The target is Toxin HigB-2 from Pirellulaceae, possibly a single domain of it.

Target sequence: MDGDELLYFVYLDEFQDDWKSIYSDDSDELSLWALEMLIMSDPEGPPIVAGTGGLRKVRFAIAESDQGKSGGVRVCYAYFAEYHIILMMMAYPKNRKDNLSANDKAGIKKYLAITEKWLEQKSRRKPRG

Starting nanobody, numbered sequentially along the chain: QVQLQESGGGLVQPGGSLRLSCAASGFISSIIAVRWYRQAPGEEREFVAFIFISGGSTNYADSVKGRFTISRDNGKNTLYLQMNSLKPEDTAVYFCVALTTDITFSWGQGTQVTVSS

Computed backbone of the complex, before any changes:
């Protein structure tokens, strides 16, 4: 019962590598927390990227400070609402990669479809309760 | 803008209790979440607990689970951190931090908690 109020964040290795390349370990825990709160406040707010079968892209930019070089970050995630899961898939600075190719989108679509089938199978057994 | 003011710190014996307050003013409707940190002299800031305002969900550091509880004042702009079974290692300056919808952090000035026999 109480677990239905929380979203469970799952981080792909690619996302973790991306995040570390953008933020340091010690300073990024507050940034990651802010990202999680932002997504949880409106997980369906960003529209699904056409052709991806469920990928959403949110812009994340901590307000500028005296430390200088904070730029905007794009974060891609998928929301499996029936399972209360947010899948954090990738992140990149705005000045790096702005668009997904058709090949990228097709790969993501296949991956998300496989992931949803896996979640459906596990939910029939109530894997975590 | 959002301004935060902590209060309720003080000196307490081991095993005792304190209740900290984090009072918000300004554009408080923009607050998404509030996080408590603590910092002991010469140490890095340590996460203590947070509350997600919209859903009321809370999360606690392992070191404080079962001892500390966040609550909020209905209809008011104040969050509380109830601290029970206090230990000397809980001695620190405690800060609250608000995250707002524009991804801005607002920090309080901190309140000192000292747990000493």

All structures and changes in binding described here were predicted by computer, and none was measured at the bench.

The first step changed A to S at position 33, in the binder's CDR1, and was predicted to diminish binding sharply. The alanine had packed against W33 and M37 in a helix of the target, whereas the serine variant could not be placed with confidence. Serine is only a little larger, but its hydroxyl probably suited those nonpolar neighbors poorly.

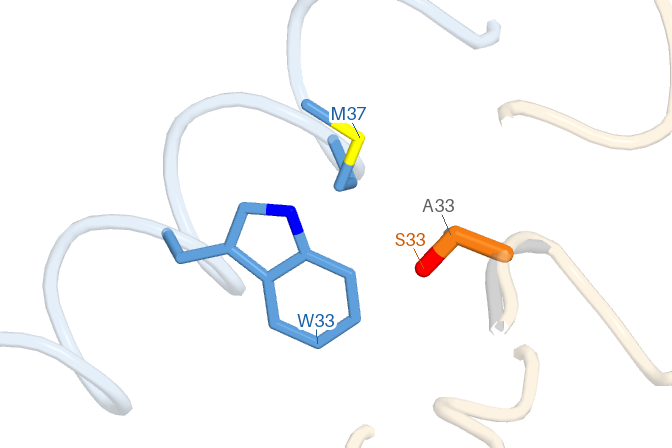
A to S at position 33, overlaid on the earlier pose beside target W33 and M37, with the old side chain gray, the new one orange and target residues blue. Dashes in these pictures mark polar contacts in a single prediction; only those that persist from model to model count as bonds in the text.

Next door in CDR1, I to E at position 32 underperformed in silico. Isoleucine had rested on the target's M37, and with glutamate no reliable complex emerged. A charged group is costly to take out of water, and methionine presumably offered little in return.

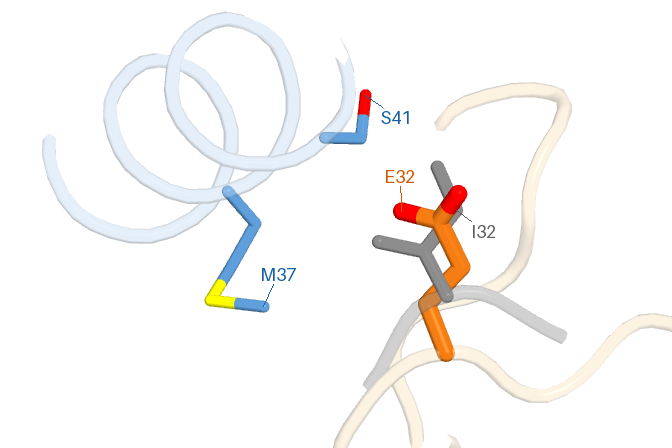
I to E at position 32, with target M37 and S41.

The search then moved to CDR3 with F to W at position 105, which was expected to give a much weaker binder. The phenylalanine had touched target L30, W33 and A34 on the helix, as well as I62 in a loop. The variant had no dependable pose. Tryptophan is also aromatic, so its larger double ring may simply have been too much for the space.

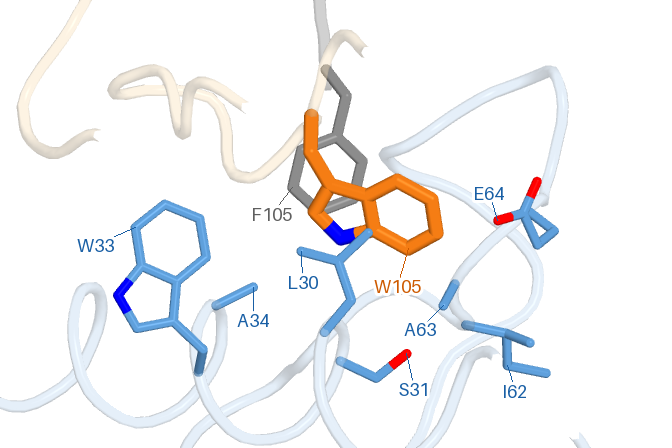
F to W at position 105, with target L30, W33, A34 and I62 among the surrounding residues.

F to S at position 105 also had a strongly negative predicted effect, and left the binder's placement uncertain. A short, polar serine could hardly cover the nonpolar surface between the target's L30 and I62. Together, the two substitutions suggested that this site needed a hydrophobic group of about phenylalanine's size.

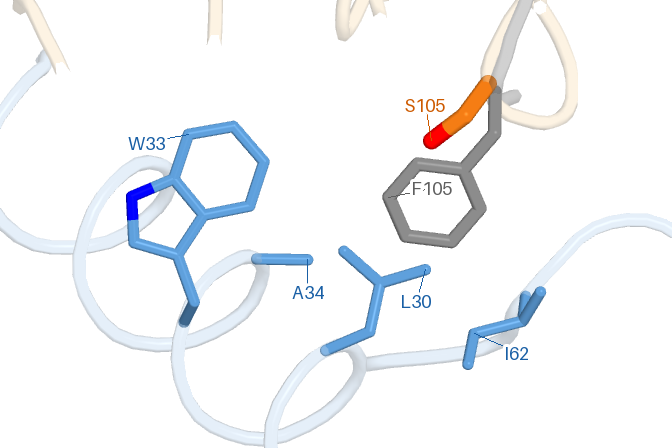
F to S at position 105, overlaid on the earlier pose with target L30, W33, A34 and I62.

In CDR2, F to K at position 50 underperformed by a wide margin in silico. The ring had lain against target W33 and M37, and no convincing arrangement was found without it. Lysine can sit favorably against tryptophan, but here its flexible chain and charged tip were probably a poor replacement for a broad nonpolar face.

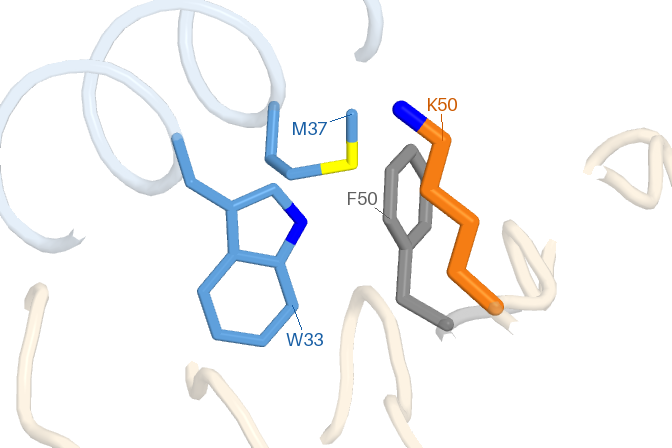
F to K at position 50, with target W33 and M37.

Back in CDR1, R to N at position 35 was predicted to diminish binding greatly. Arginine had done two jobs, forming a salt bridge with the target's E29 and packing along its W33. Asparagine is neutral and much shorter, which may explain why the variant could not be docked reliably.

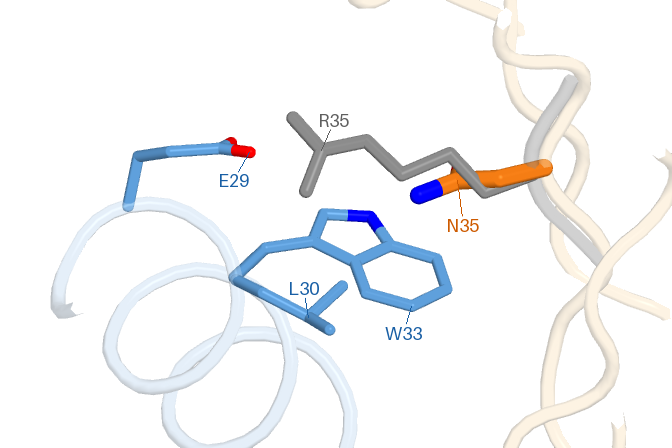
R to N at position 35, overlaid on the earlier pose with target E29, L30 and W33.

With I to F at position 32, the design was expected to be a far weaker binder. The isoleucine's contact with target M37 gave way to an uncertain pose, even though the side chain stayed hydrophobic. Since glutamate had also lost ground here, the position seemed to require a compact shape as well as nonpolar character.

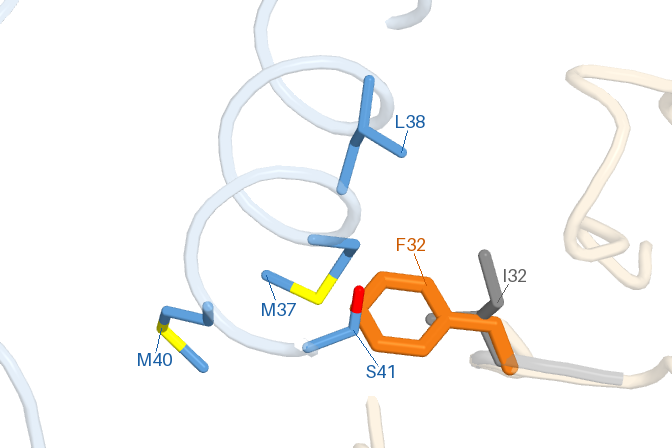
I to F at position 32, overlaid on the earlier pose with target M37, L38, M40 and S41.

The predicted effect of L to F at position 99, in CDR3, was strongly negative. Leucine had nestled against W33, A34 and M37, on neighboring turns of the target's helix. The variant yielded no trustworthy complex, perhaps because a rigid ring could not follow that contour.

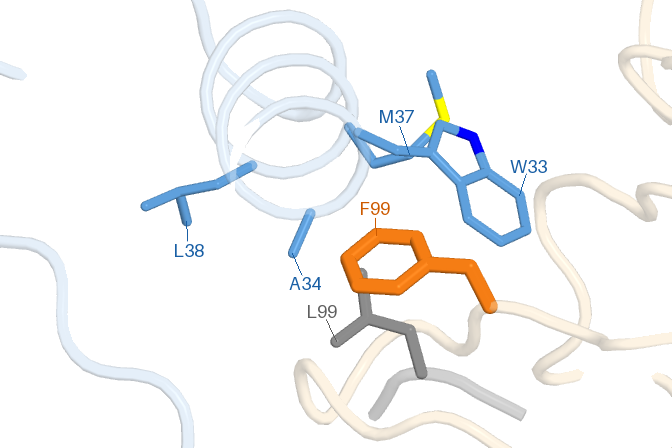
L to F at position 99, with target W33, A34, M37 and L38.

R to S at position 35 underperformed the working design in silico, though less severely than asparagine had. Again the pose was unresolved, so contacts could not account for the difference between them. Both replacements lacked the charge to pair with target E29 and the length to lie along target W33, the likely reason that arginine was preferred.

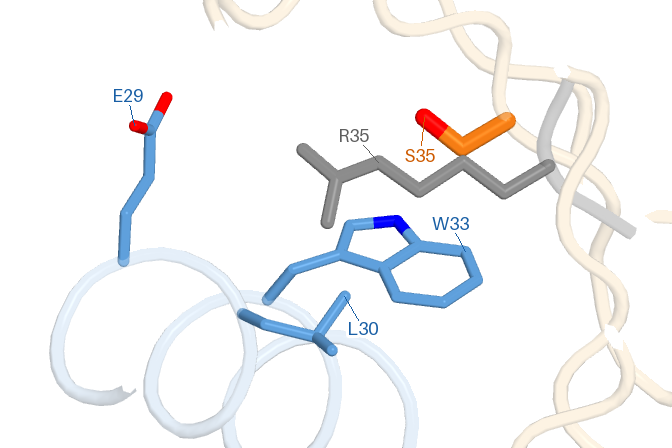
R to S at position 35, with target E29, L30 and W33.

The next step, L to I at position 99, was predicted to diminish binding substantially. Leucine's packing on target W33, A34 and M37 was replaced by no well-defined binding mode. These isomers have the same atoms, but isoleucine branches closer to the backbone, which suggested that shape mattered here beyond hydrophobicity alone.

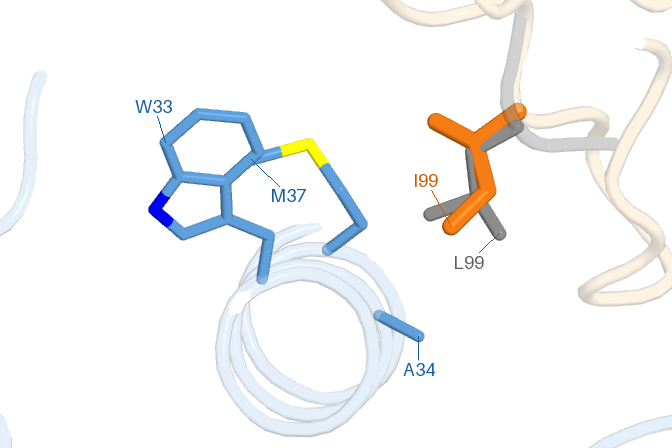
L to I at position 99, with target W33, A34 and M37.

In CDR2, G to N at position 55 was predicted to boost binding. Glycine had made no consistent contact with the target. Asparagine reached the loop at the target's N-terminus, packing against G3 and D4 and forming a hydrogen bond to the backbone of E5. Its amide probably suited this polar stretch, where exposed backbone offers bonding partners. The variant became the working design.

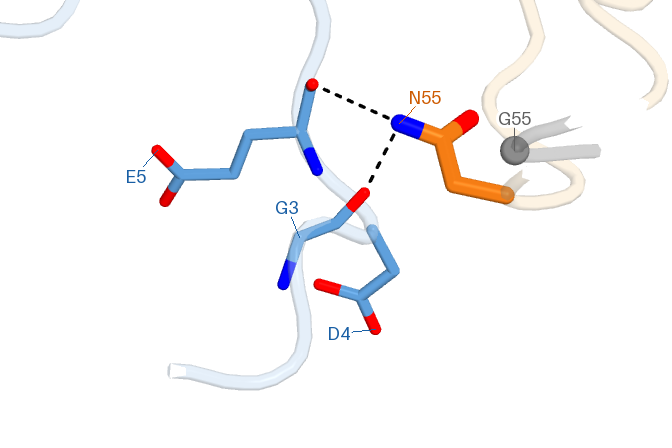
G to N at position 55, with target G3, D4 and E5.

On that background, S to G at position 57, also in CDR2, outperformed the working design in silico. Serine had been hydrogen bonding to the backbone of target D4 and E5 and packing on L6, while glycine only grazed E5 and L6. Those lost contacts did not explain a gain, but the binder's N55 now packed against target E5. Removing the side chain may have let the two loops settle together more comfortably. G57 was carried forward alongside N55.

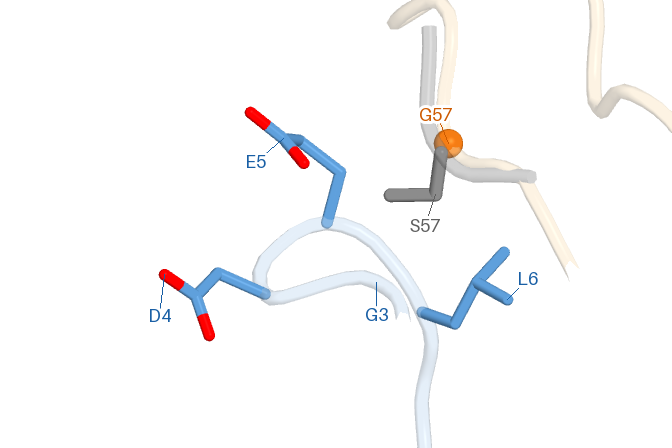
S to G at position 57, with target G3, D4, E5 and L6.

G to N at position 57 was then expected to make a much weaker binder. Asparagine packed on target L6, which glycine had merely brushed, but the binder's F50 lost its own contact with L6, and its N55 stopped packing on target E5. As with serine, a side chain here seemed to get in the way of its neighbors. The working design kept glycine.

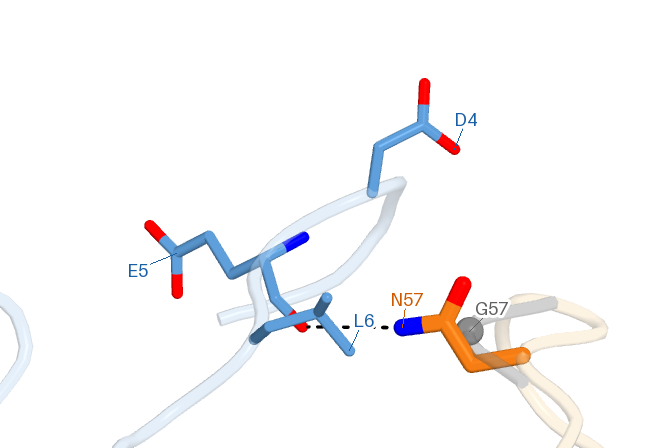
G to N at position 57, with target D4, E5 and L6.

Returning to CDR3, L to A at position 99 had a large negative predicted effect. Where leucine had fitted against target W33, A34 and M37, alanine offered only a methyl group, and the complex could not be modelled confidently. Trimming the side chain probably left a gap, so a smaller residue did no better than the bulkier phenylalanine at standing in for leucine.

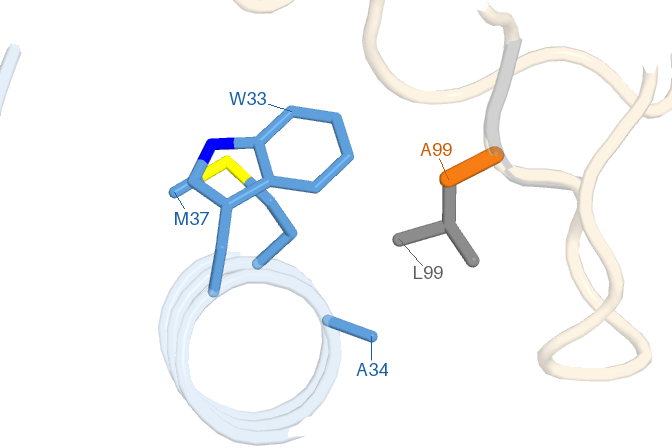
L to A at position 99, overlaid on the earlier pose with target W33, A34 and M37.

A to G at position 33 was predicted to diminish binding. Alanine's packing on target W33 and M37 dwindled to a faint touch on W33. Other binder residues picked up contacts, Y37 with target E29, V97 with target W33 and W107 with target L30, but these evidently did not compensate. Taken with the serine result, this pointed to a small nonpolar space that a methyl group filled well.

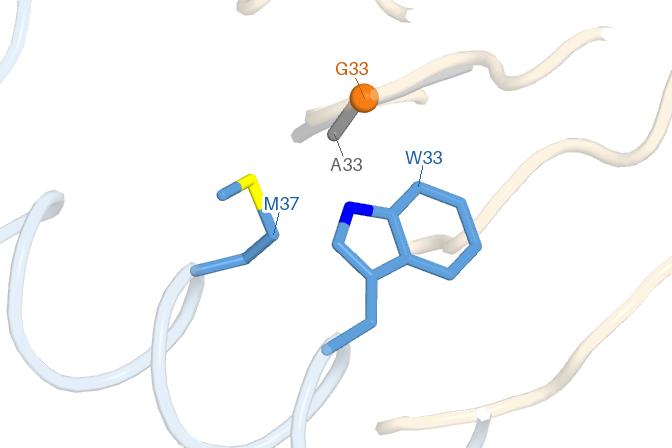
A to G at position 33, with target W33 and M37.

In CDR3, I to H at position 103 underperformed in silico. Isoleucine had packed against target L38, F60, A61 and I62, while its backbone formed a hydrogen bond with that of A63. Histidine kept L38 and I62 and made a hydrogen bond to the backbone of A61, but lost the packing on F60 and A61 and the link to A63. A flat, polar ring was probably a poorer match for this hydrophobic patch.

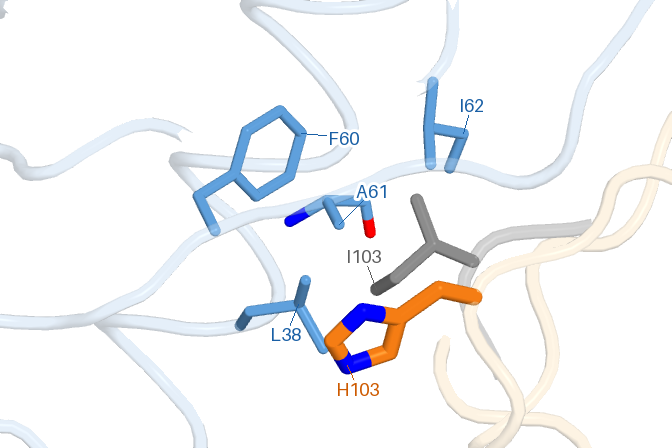
I to H at position 103, with target L38, F60, A61 and I62.

With L to V at position 99, the design was expected to be a weaker binder. Valine still touched target W33, A34 and M37, although the binder's I103 lost contact with target A61. The shorter side chain may have fitted less snugly and shifted CDR3. The contacts did not reveal why it was less damaging than isoleucine, but none of the replacements matched leucine.

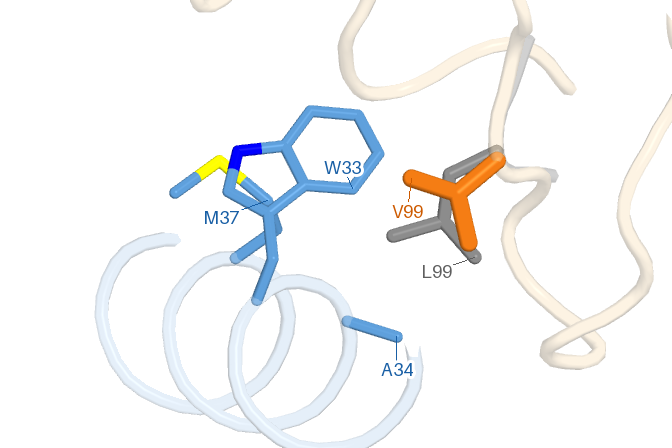
L to V at position 99, with target W33, A34 and M37.

In CDR2, the predicted effect of F to M at position 52 was negative. Phenylalanine had covered target M37, M40 and S41. Methionine kept M37 and M40 and reached target L6, but let go of S41. Both side chains are hydrophobic, so the broad, rigid ring may have been the better shape for this part of the helix.

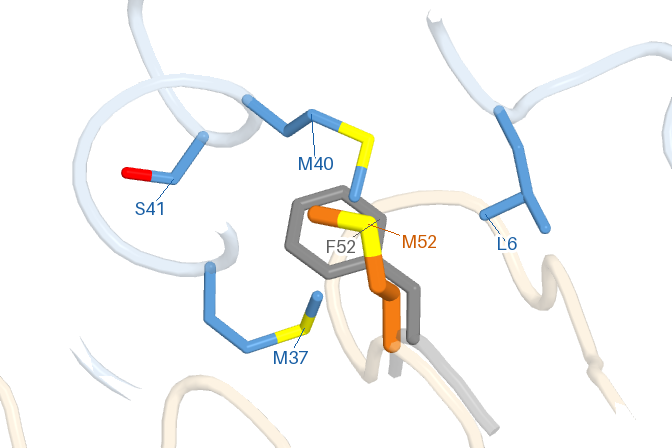
F to M at position 52, with target L6, M37, M40 and S41.

The best design overall combined G to N at position 55 with S to G at position 57. It was expected to be a much stronger binder than the starting nanobody, although confidence in its modelled interface was only moderate.

Final sequence: QVQLQESGGGLVQPGGSLRLSCAASGFISSIIAVRWYRQAPGEEREFVAFIFISNGGTNYADSVKGRFTISRDNGKNTLYLQMNSLKPEDTAVYFCVALTTDITFSWGQGTQVTVSS

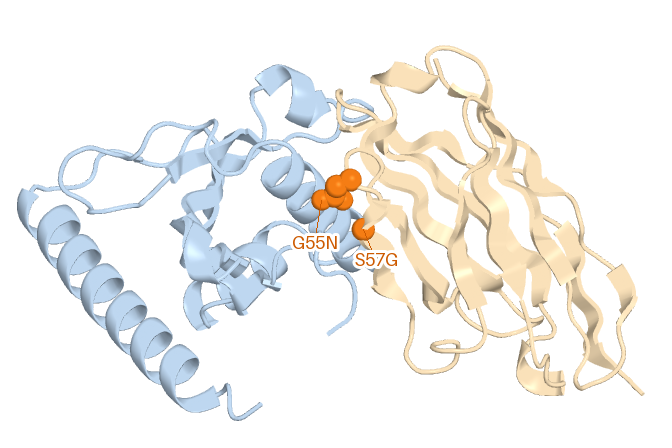
The final complex, with the target in pale blue, the binder in pale orange and the side chains that differ from the start as orange spheres.

For this target, the predictions favored a close, mostly nonpolar fit around its helix residues W33 and M37. On the binder, that meant a compact isoleucine at 32, a small alanine at 33, leucine specifically at 99, and phenylalanine rings at 50 and 52. F105 and I103 extended the hydrophobic contact to the target's I62 and its neighbors, while the long, positive R35 paired with target E29. At the target's N-terminal loop, the favored combination was an amide at binder position 55 to bond with the backbone and no side chain at 57.

The predictions argued against putting polar or charged groups into the nonpolar core, enlarging, trimming or rebranching its side chains, giving up the salt bridge, and crowding position 57. The predicted gains came from the edge of the interface, with the core left intact.